The surface covered by the binder combined helices, strands and arginine-bearing loops, with hydrophobic side chains lying among the charged ones. It belonged to YhcF, a DNA-binding transcriptional regulator of the GntR family from Actinomycetota, and the sequence used may represent a single domain. All structures, and all judgments of whether binding rose, fell or held steady, were computed rather than measured.

Target sequence: MLLRLDDRDTAPLHEKIAAGLRRALAAGDLGVGERLPSARELGSSLGVNMHTVLRAYAQLADEGLVSMRRGRGVTVLAAGPDRAELHHRIRALVDEARRLGIEHEELVVMIEEAR

Starting minibinder: SDDILIELLINVLELAEGMDIEEAKDIFYDKVEAMLQNEEGEGSEEDDRLFMEIFEDGFELVDRLEERRNQ

The predicted pose of the binder on its target:
């Protein structure tokens, strides 16, 4: 698994890592039931602190994309690819709103109204 | 398994008790990685579920502490 980080992006590093993993899940590069690298291994590969990787993994777990299990590491959940695609589209929407100068609170109102 | 959950909670509480936040974060994250890689024992399916809940709570607490410090 290969991730690339943009040093000029001001987003928190763990968010950049989560976004890359989300894209890999959505693209099918990480299969259901597949075990992700240990946080130590991925951290070494990316040149980042493994704590940052663990935060990214925890974020993906909170989103229902992976499970974090004692002794089993971090693995892709059955619903993970579909949820990863949804989260990817949400991130793209948030980025577009920022480019248009739409404040976060205004975006939330726009989403509520689109129901 | 209860001993592991209690240990994780104690580590998170140490983050809240005025220890150097970066040092406490190091301890918490090192423990999480060790448990994921089964360096501290075996668990059941129910233990795994409880383990994940504590991890999520601990990560959330760390994030809140960092937000308070940066504000």
């Amino acid at each position: 698994m290969l991730l690339r980080l943009d040093d000029r992006d001001t987003a928190p590093l763990h968010e950049k890592i989560a976004a890359g993993l989300r894209r890999a899940l959505a693209a099918g590069d990480l299969g259901v039931g597949e075990r992700l690298p240990s946080a130590r291994e991925l951290g070494s590969s990316l040149g980042v602190n493994m704590h940052t990787v663990l935060r990214a993994y925890a974020q993906l777990a909170d989103e229902g994309l992976v499970s974090m299990r004692r002794g089993r590491g971090v693995t892709v959940l059955a619903a993970g690819p579909d949820r990863a695609e949804l989260h990817h589209r949400i991130r793209a929407l948030v980025d577009e709103a920022r480019r248009l100068g739409i404040e976060h609170e205004e975006l939330v109102v726009m989403i509520e109204e689109a129901r | 398994s209860d001993d592991i959950l209690i240990e994780l909670l104690i580590n998170v509480l140490e983050l809240a008790e005025g220890m150097d936040i970066e040092e406490a974060k190091d301890i918490f994250y090192d423990k999480v990685e060790a448990m994921l890689q089964n360096e501290e024992g075996e668990g059941s399916e129910e233990d795994d579920r409880l383990f994940m809940e504590i991890f999520e709570d601990g990560f959330e607490l760390v994030d809140r502490l960092e937000e308070r410090r940066n504000q």

The binder's second helix ran past target A39, M50, H51 and L54 toward the loop spanning target R70 to G73. Its third helix lay against target R55, A58, M68 and R69. Each mutant carried substitutions in the binder and was compared with the baseline, the best design up to that point.

## Mutant 1: G41F

G41, in the loop between the binder's second and third helices, hydrogen-bonded to target R70 through its backbone. Checked in silico, G41F looked like a large upgrade, and it became the baseline.

The phenylalanine itself only grazed R70, but contacts appeared elsewhere. Binder L5 packed against target R70, while binder E42 and D48 formed salt bridges with target R72 and R70, respectively. Because glycine is unusually flexible, replacing it may have settled the loop into a shape that presented the nearby acids to these arginines.

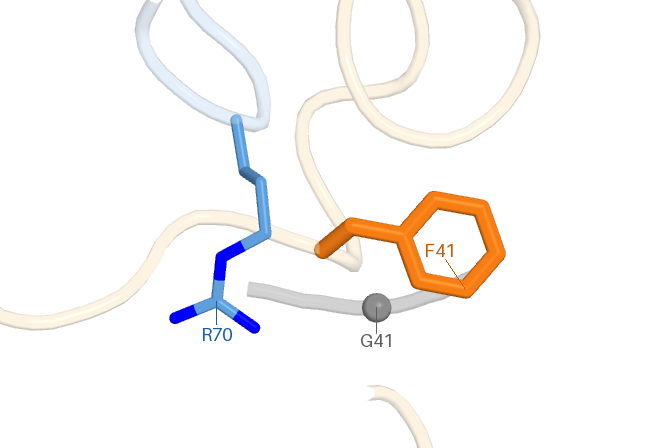
G41F beside target R70, with the old side chain in gray, the new one in orange and the target's residues in blue. Each close-up shows one of several predicted models, with close polar atoms joined by dashes; the text counts only contacts that most of the models share.

## Mutant 2: E42D

In the new baseline, loop residue E42 packed against target R72 and formed a salt bridge with it. The E42D mutant was predicted to associate with the target less readily than the baseline, and it was set aside.

Aspartate kept the charge but, being one methylene shorter, made no lasting contact with the target. Binder F41 now packed on target R70, whereas a salt bridge between binder D47 and that arginine disappeared. A carboxylate held closer to the backbone may have disturbed the loop.

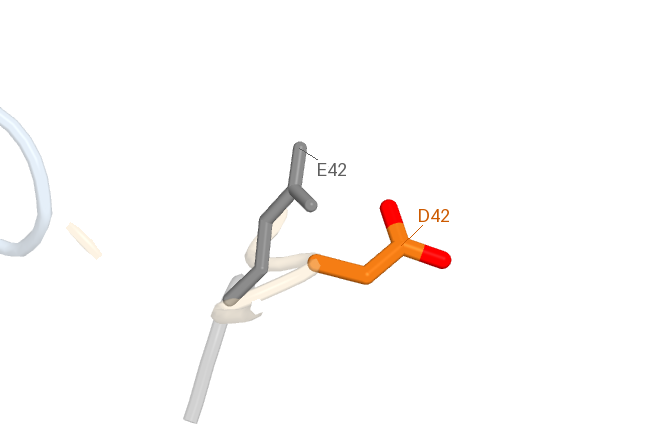
E42D, with the old binder laid onto the new pose and no target residue near enough to be drawn.

## Mutant 3: E33R

E33, in the second helix, hydrogen-bonded to the backbone of target A39 and R40 and packed against target A39 and M50. Computational assessment placed E33R far below the baseline.

No reliable pose emerged, so the reason had to be inferred from the old contacts. A carboxylate accepts hydrogen bonds from backbone NH groups, which an arginine side chain cannot do. The substitution would also have brought positive charge close to target R40.

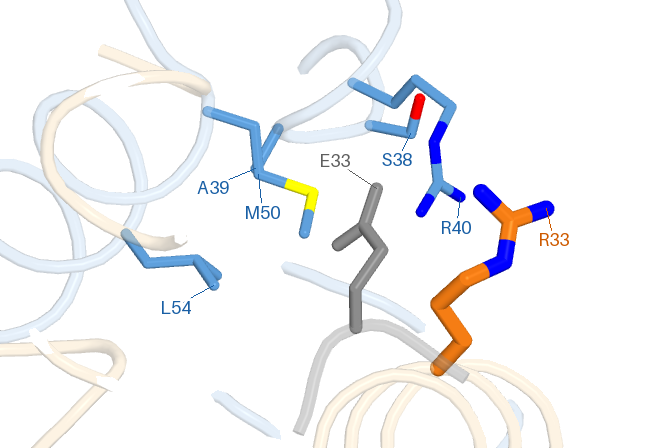
E33R laid onto the earlier design's pose, with target S38, A39, R40, M50 and L54.

## Mutant 4: E42A

E42A reduced the glutamate that paired with target R72 to a methyl group. The substitution was predicted to leave binding essentially unchanged, and the baseline was retained.

Alanine only brushed target R70 and G71, and binder F55 lost its contact with target A58. The salt bridge to R72 therefore seemed dispensable. Its loss could not by itself explain E42D, whose penalty more likely arose from something particular to aspartate in this loop.

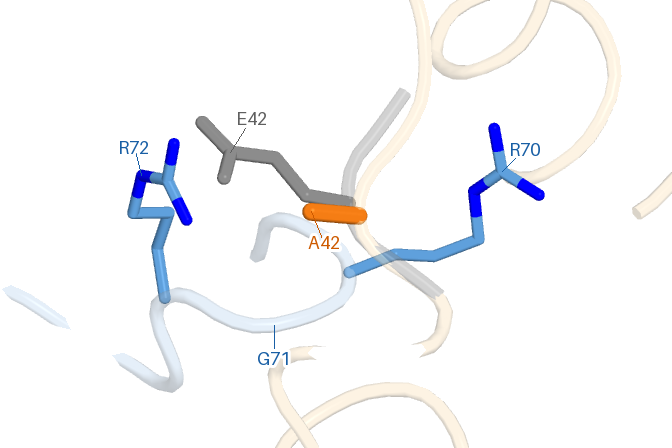
E42A with target R70, G71 and R72.

## Mutant 5: L36M

L36, near the end of the second helix, packed against target M68, R69 and G73, and its backbone hydrogen-bonded to that of target G71, R72 and G73. With L36M, binding was expected to decrease relative to the baseline.

Methionine kept all these contacts, although the salt bridge from binder D47 to target R70 was lost. The local contacts did not explain the decline. Possibly the longer, more flexible side chain sat less well against the target loop.

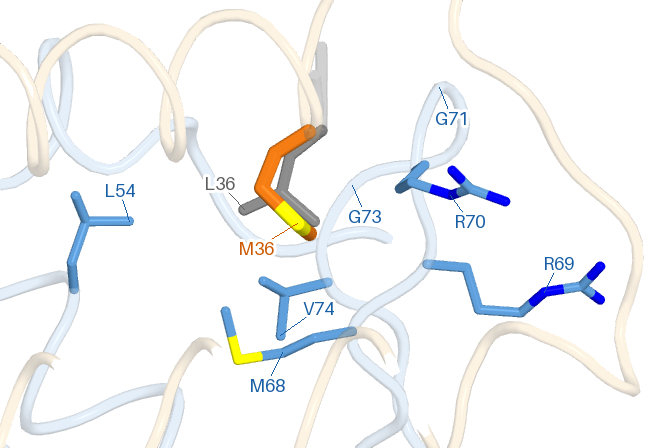
L36M among target L54, M68, R69, R70, G71, G73 and V74.

## Mutant 6: F41M/F55I

Loop residue F41 lay at the edge of target R70, while F55, in the third helix, packed against target A58 and M68. In silico, F41M/F55I appeared to be a severe downgrade.

The mutant could not be placed on the target with confidence. Both substitutions exchanged an aromatic ring for a smaller aliphatic group, which might have loosened the loop, weakened the hydrophobic packing, or both. Neither was tested alone, so the responsibility could not be assigned.

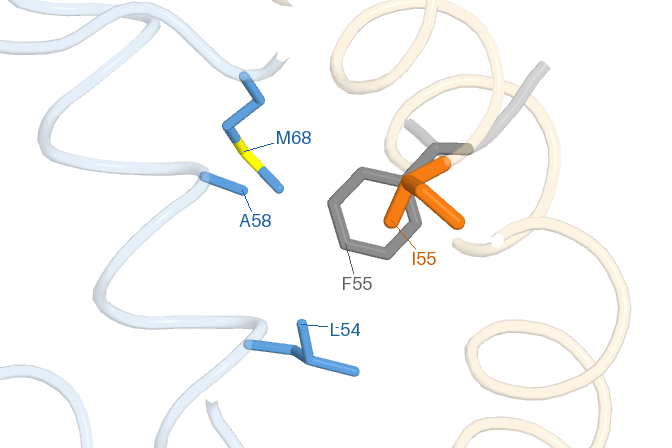
F55I laid onto the earlier design's pose, with target L54, A58 and M68.

## Mutant 7: D30I

In the baseline, D30 of the second helix formed a salt bridge with target R40. The modelled D30I mutant associated with the target far less readily than the baseline.

Isoleucine made only glancing contact with target M50. The substitution had apparently given up a useful charge pair and gained almost no hydrophobic packing in return.

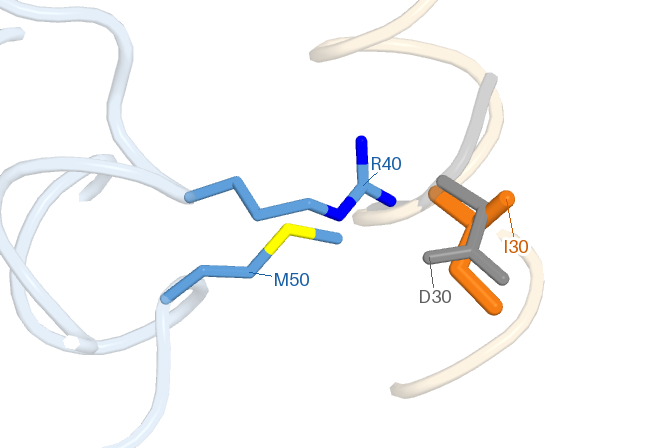
D30I with target R40 and M50.

## Mutant 8: L36R

L36R put a charged side chain in place of the leucine that rested on target M68, R69 and G73. The calculations ranked it far beneath the baseline.

No dependable pose was obtained. Arginine is long and positive, and it was probably ill suited to a close-packed site bordered by the target's own arginines. Like L36M, the result suggested that extra length was unwelcome here.

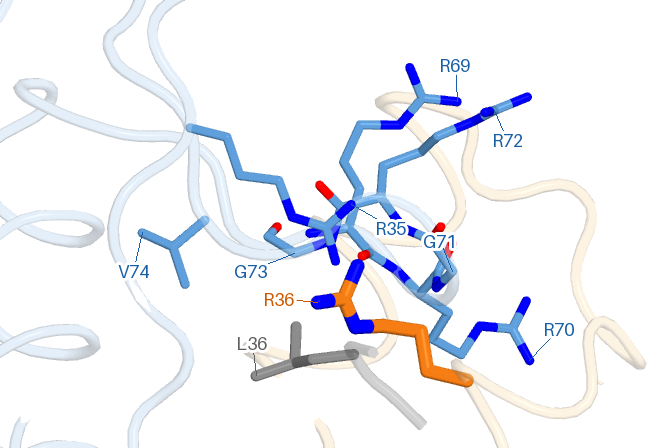
L36R laid onto the earlier design's pose, with target R35, R69, R70, G71, R72, G73 and V74.

## Mutant 9: M52D

M52, in the third helix, packed against target M68. M52D was predicted to hurt binding and was not kept.

Aspartate found no steady partner, and the packing of binder L5 on target R70 and of binder F55 on target A58 also disappeared. Although the target offered many arginines, this position faced a methionine, for which a short, charged side chain was probably a poor match.

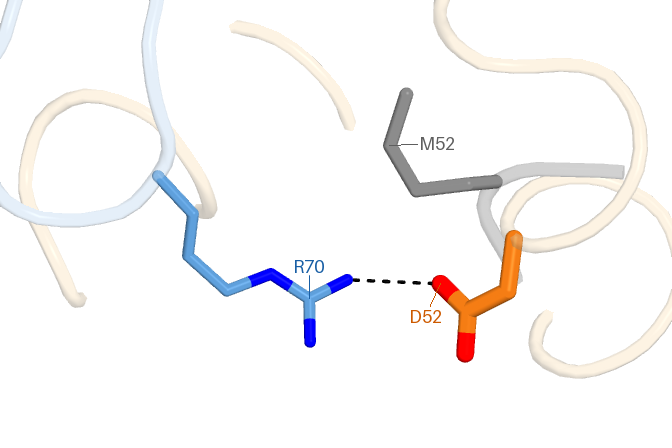
M52D and target R70, with the old binder laid onto the new pose.

## Mutant 10: M35Y/S44Y

M35, in the second helix, packed on target R70 and shared a backbone hydrogen bond with target G71. Loop residue S44 lay just within reach of target R70. For M35Y/S44Y, binding was expected to fall sharply from the baseline.

The modelling gave no trustworthy pose. Bulky rings may have crowded the space around R70, but either tyrosine, or the pair together, could have been at fault.

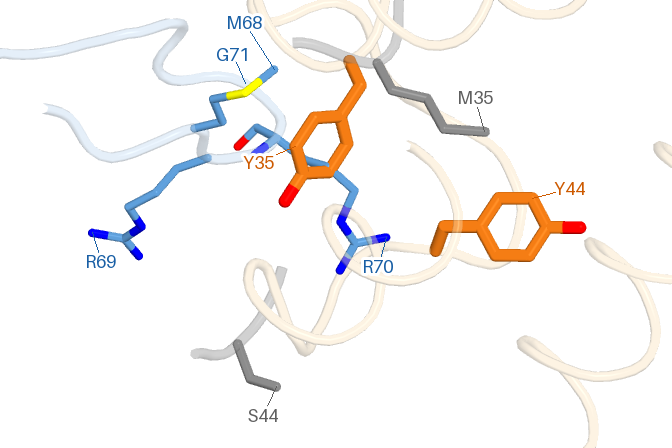
M35Y/S44Y laid onto the earlier design's pose, with target M68, R69, R70 and G71.

## Mutant 11: L36V

L36V shortened the leucine that contacted target M68, R69 and G73. Examined in silico, it looked like neither a gain nor a loss, and the baseline stood.

Valine preserved the backbone hydrogen bonds and the packing on target M68 and G73. It no longer reached target R69, and binder L5 lost contact with target R70. Taken together, the substitutions at position 36 suggested a preference for a compact, branched hydrophobic residue.

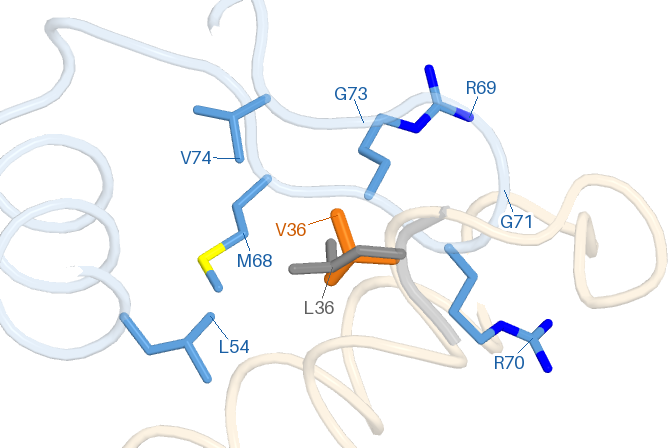
L36V among target L54, M68, R69, R70, G71, G73 and V74.

## Mutant 12: E56W

E56, in the third helix, had no steady target contact in the baseline, though in the starting design it had lain near the like-charged target D62. The E56W mutant was predicted to associate about as readily as the baseline and was not adopted.

Tryptophan packed against target A58, Q59 and D62. Covering this largely polar patch with a ring evidently offered little net benefit, even with the negative charge removed.

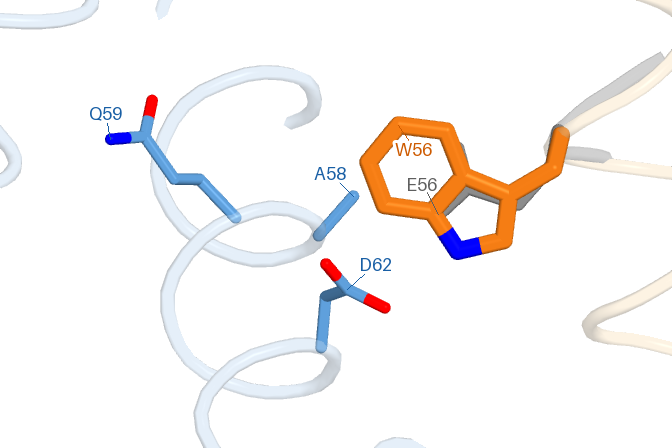
E56W with target A58, Q59 and D62.

## Mutant 13: E56R/F59I

This mutant altered E56, which lacked a steady partner, together with binder F59, which packed on target R55 from the same helix. Computation placed E56R/F59I far above the baseline, and it became the new baseline, with G41F carried along.

R56 packed against target D62 and formed a salt bridge with it, while I59 maintained the contact with target R55. The new charge pair was a plausible source of the gain, and would explain why tryptophan had not helped. Neither substitution was tested alone, however, and a better fit of isoleucine could also have contributed.

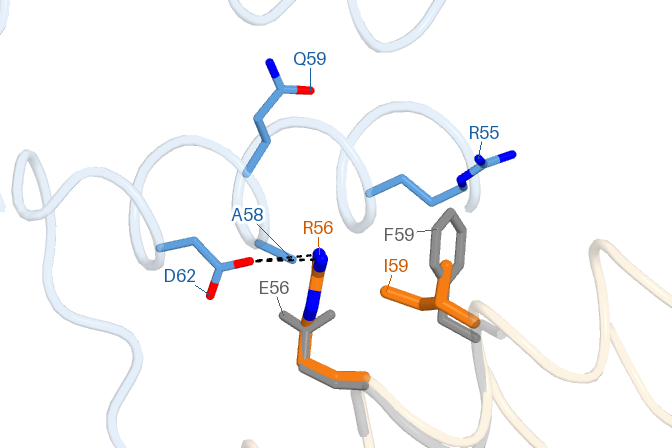
E56R/F59I with target R55, A58, Q59 and D62.

## Mutant 14: D30E

D30E lengthened the acid that formed a salt bridge with target R40. It was predicted to make no appreciable difference to binding and was not carried forward.

Glutamate kept the salt bridge and added packing on target M50, while binder D26 gained a hydrogen bond to target H51. Set beside D30I, this suggested that the negative charge mattered more than the exact length of the side chain.

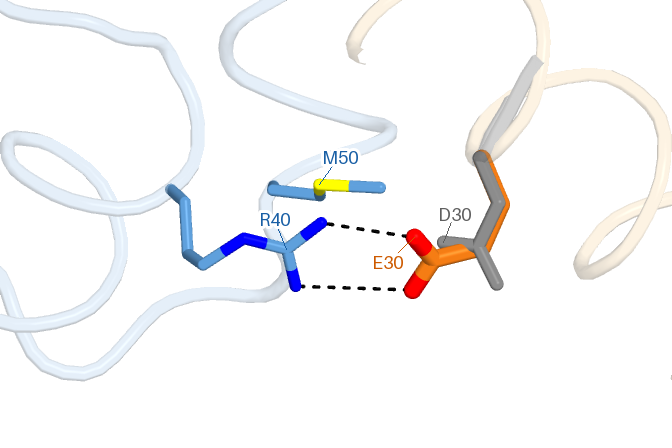
D30E with target R40 and M50.

## Mutant 15: D47E

D47, in the third helix, formed a salt bridge with target R70. With D47E, binding was expected to stay level with the baseline, which remained in place.

Glutamate made the same salt bridge. The long, flexible arginine could presumably adjust to either acid.

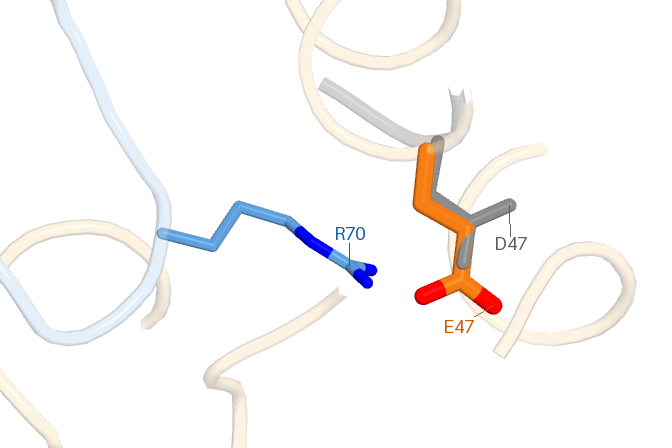
D47E with target R70.

## Mutant 16: E39R

E39, in the binder's loop, made only marginal contact with target G71. In silico, the charge reversal E39R looked neutral, and it was not retained.

Arginine likewise only skimmed G71. In contrast to position 33, this position probably lay too far toward the solvent for its charge to matter.

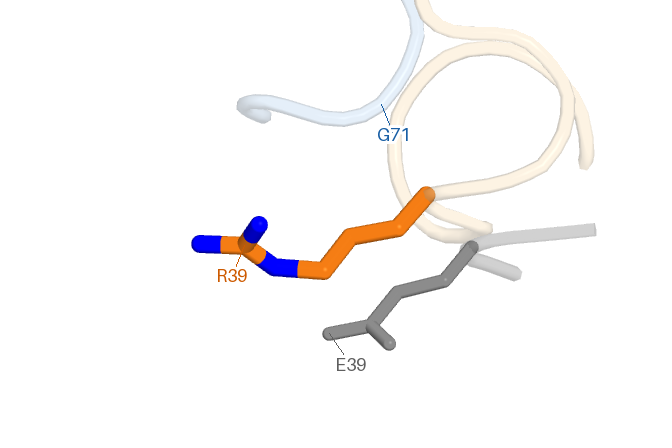
E39R with target G71.

## Mutant 17: D30E/Q37N

D30 paired with target R40, and Q37, at the end of the second helix, hydrogen-bonded to target R35 and packed on target S38. The D30E/Q37N mutant was predicted to associate about as readily as the baseline and did not replace it.

E30 again paired with R40 and packed on target M50. N37 kept the hydrogen bond to R35 but lost the contact with S38, and the salt bridge from binder D48 to target R70 disappeared. Since D30E alone had been neutral, the shorter amide also appeared to be tolerated.

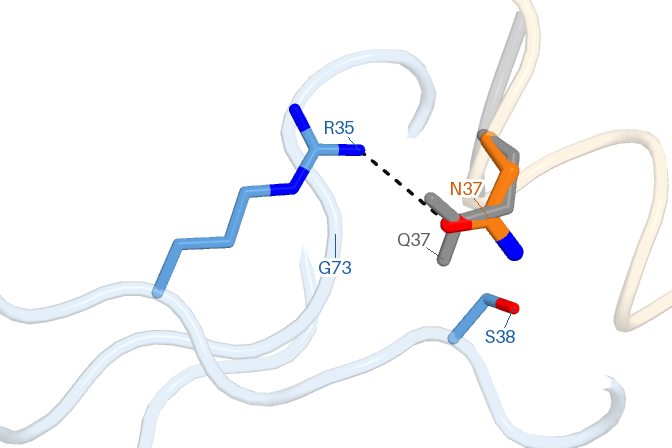
Q37N with target R35, S38 and G73.

## The final design and the target's preferences

The best design was mutant 13, which differed from the start by G41F/E56R/F59I. It was predicted to bind far better than the starting design, and its interface was modelled with confidence.

Final minibinder: SDDILIELLINVLELAEGMDIEEAKDIFYDKVEAMLQNEEFEGSEEDDRLFMEIFRDGIELVDRLEERRNQ

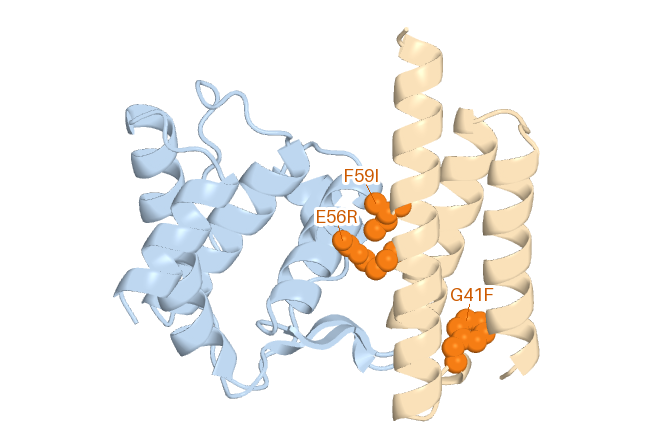
The final complex, with the target in pale blue, the binder in pale orange and the side chains that differ from the start as orange spheres.

Along the binder's second helix, the predictions favored an acid of either length at position 30 for target R40, glutamate at 33 for the backbone of target A39 and R40, and leucine or valine at 36 against target M68 and G73. Either glutamine or asparagine at 37 could reach target R35. In the loop, phenylalanine was preferred to glycine at 41, apparently through its effect on neighboring contacts, while positions 39 and 42 accepted arginine and alanine, respectively.

Along the third helix, the favored design offered acids at 47 and 48 to target R70, and hydrophobic M52 and F55 to target M68. Arginine at 56, facing target D62, was favored in combination with isoleucine at 59. Binder Y29, V32, F51 and D63 also lay in the interface, but their preferences went untested.

The predictions argued against arginine at 33 or 36, methionine at 36, isoleucine in place of the acid at 30, and aspartate at 42 or 52, as well as the pairs F41M/F55I and M35Y/S44Y. Overall, they favored charges matched to their immediate partners on the target, arranged around closely fitting hydrophobic contacts at target L54 and M68.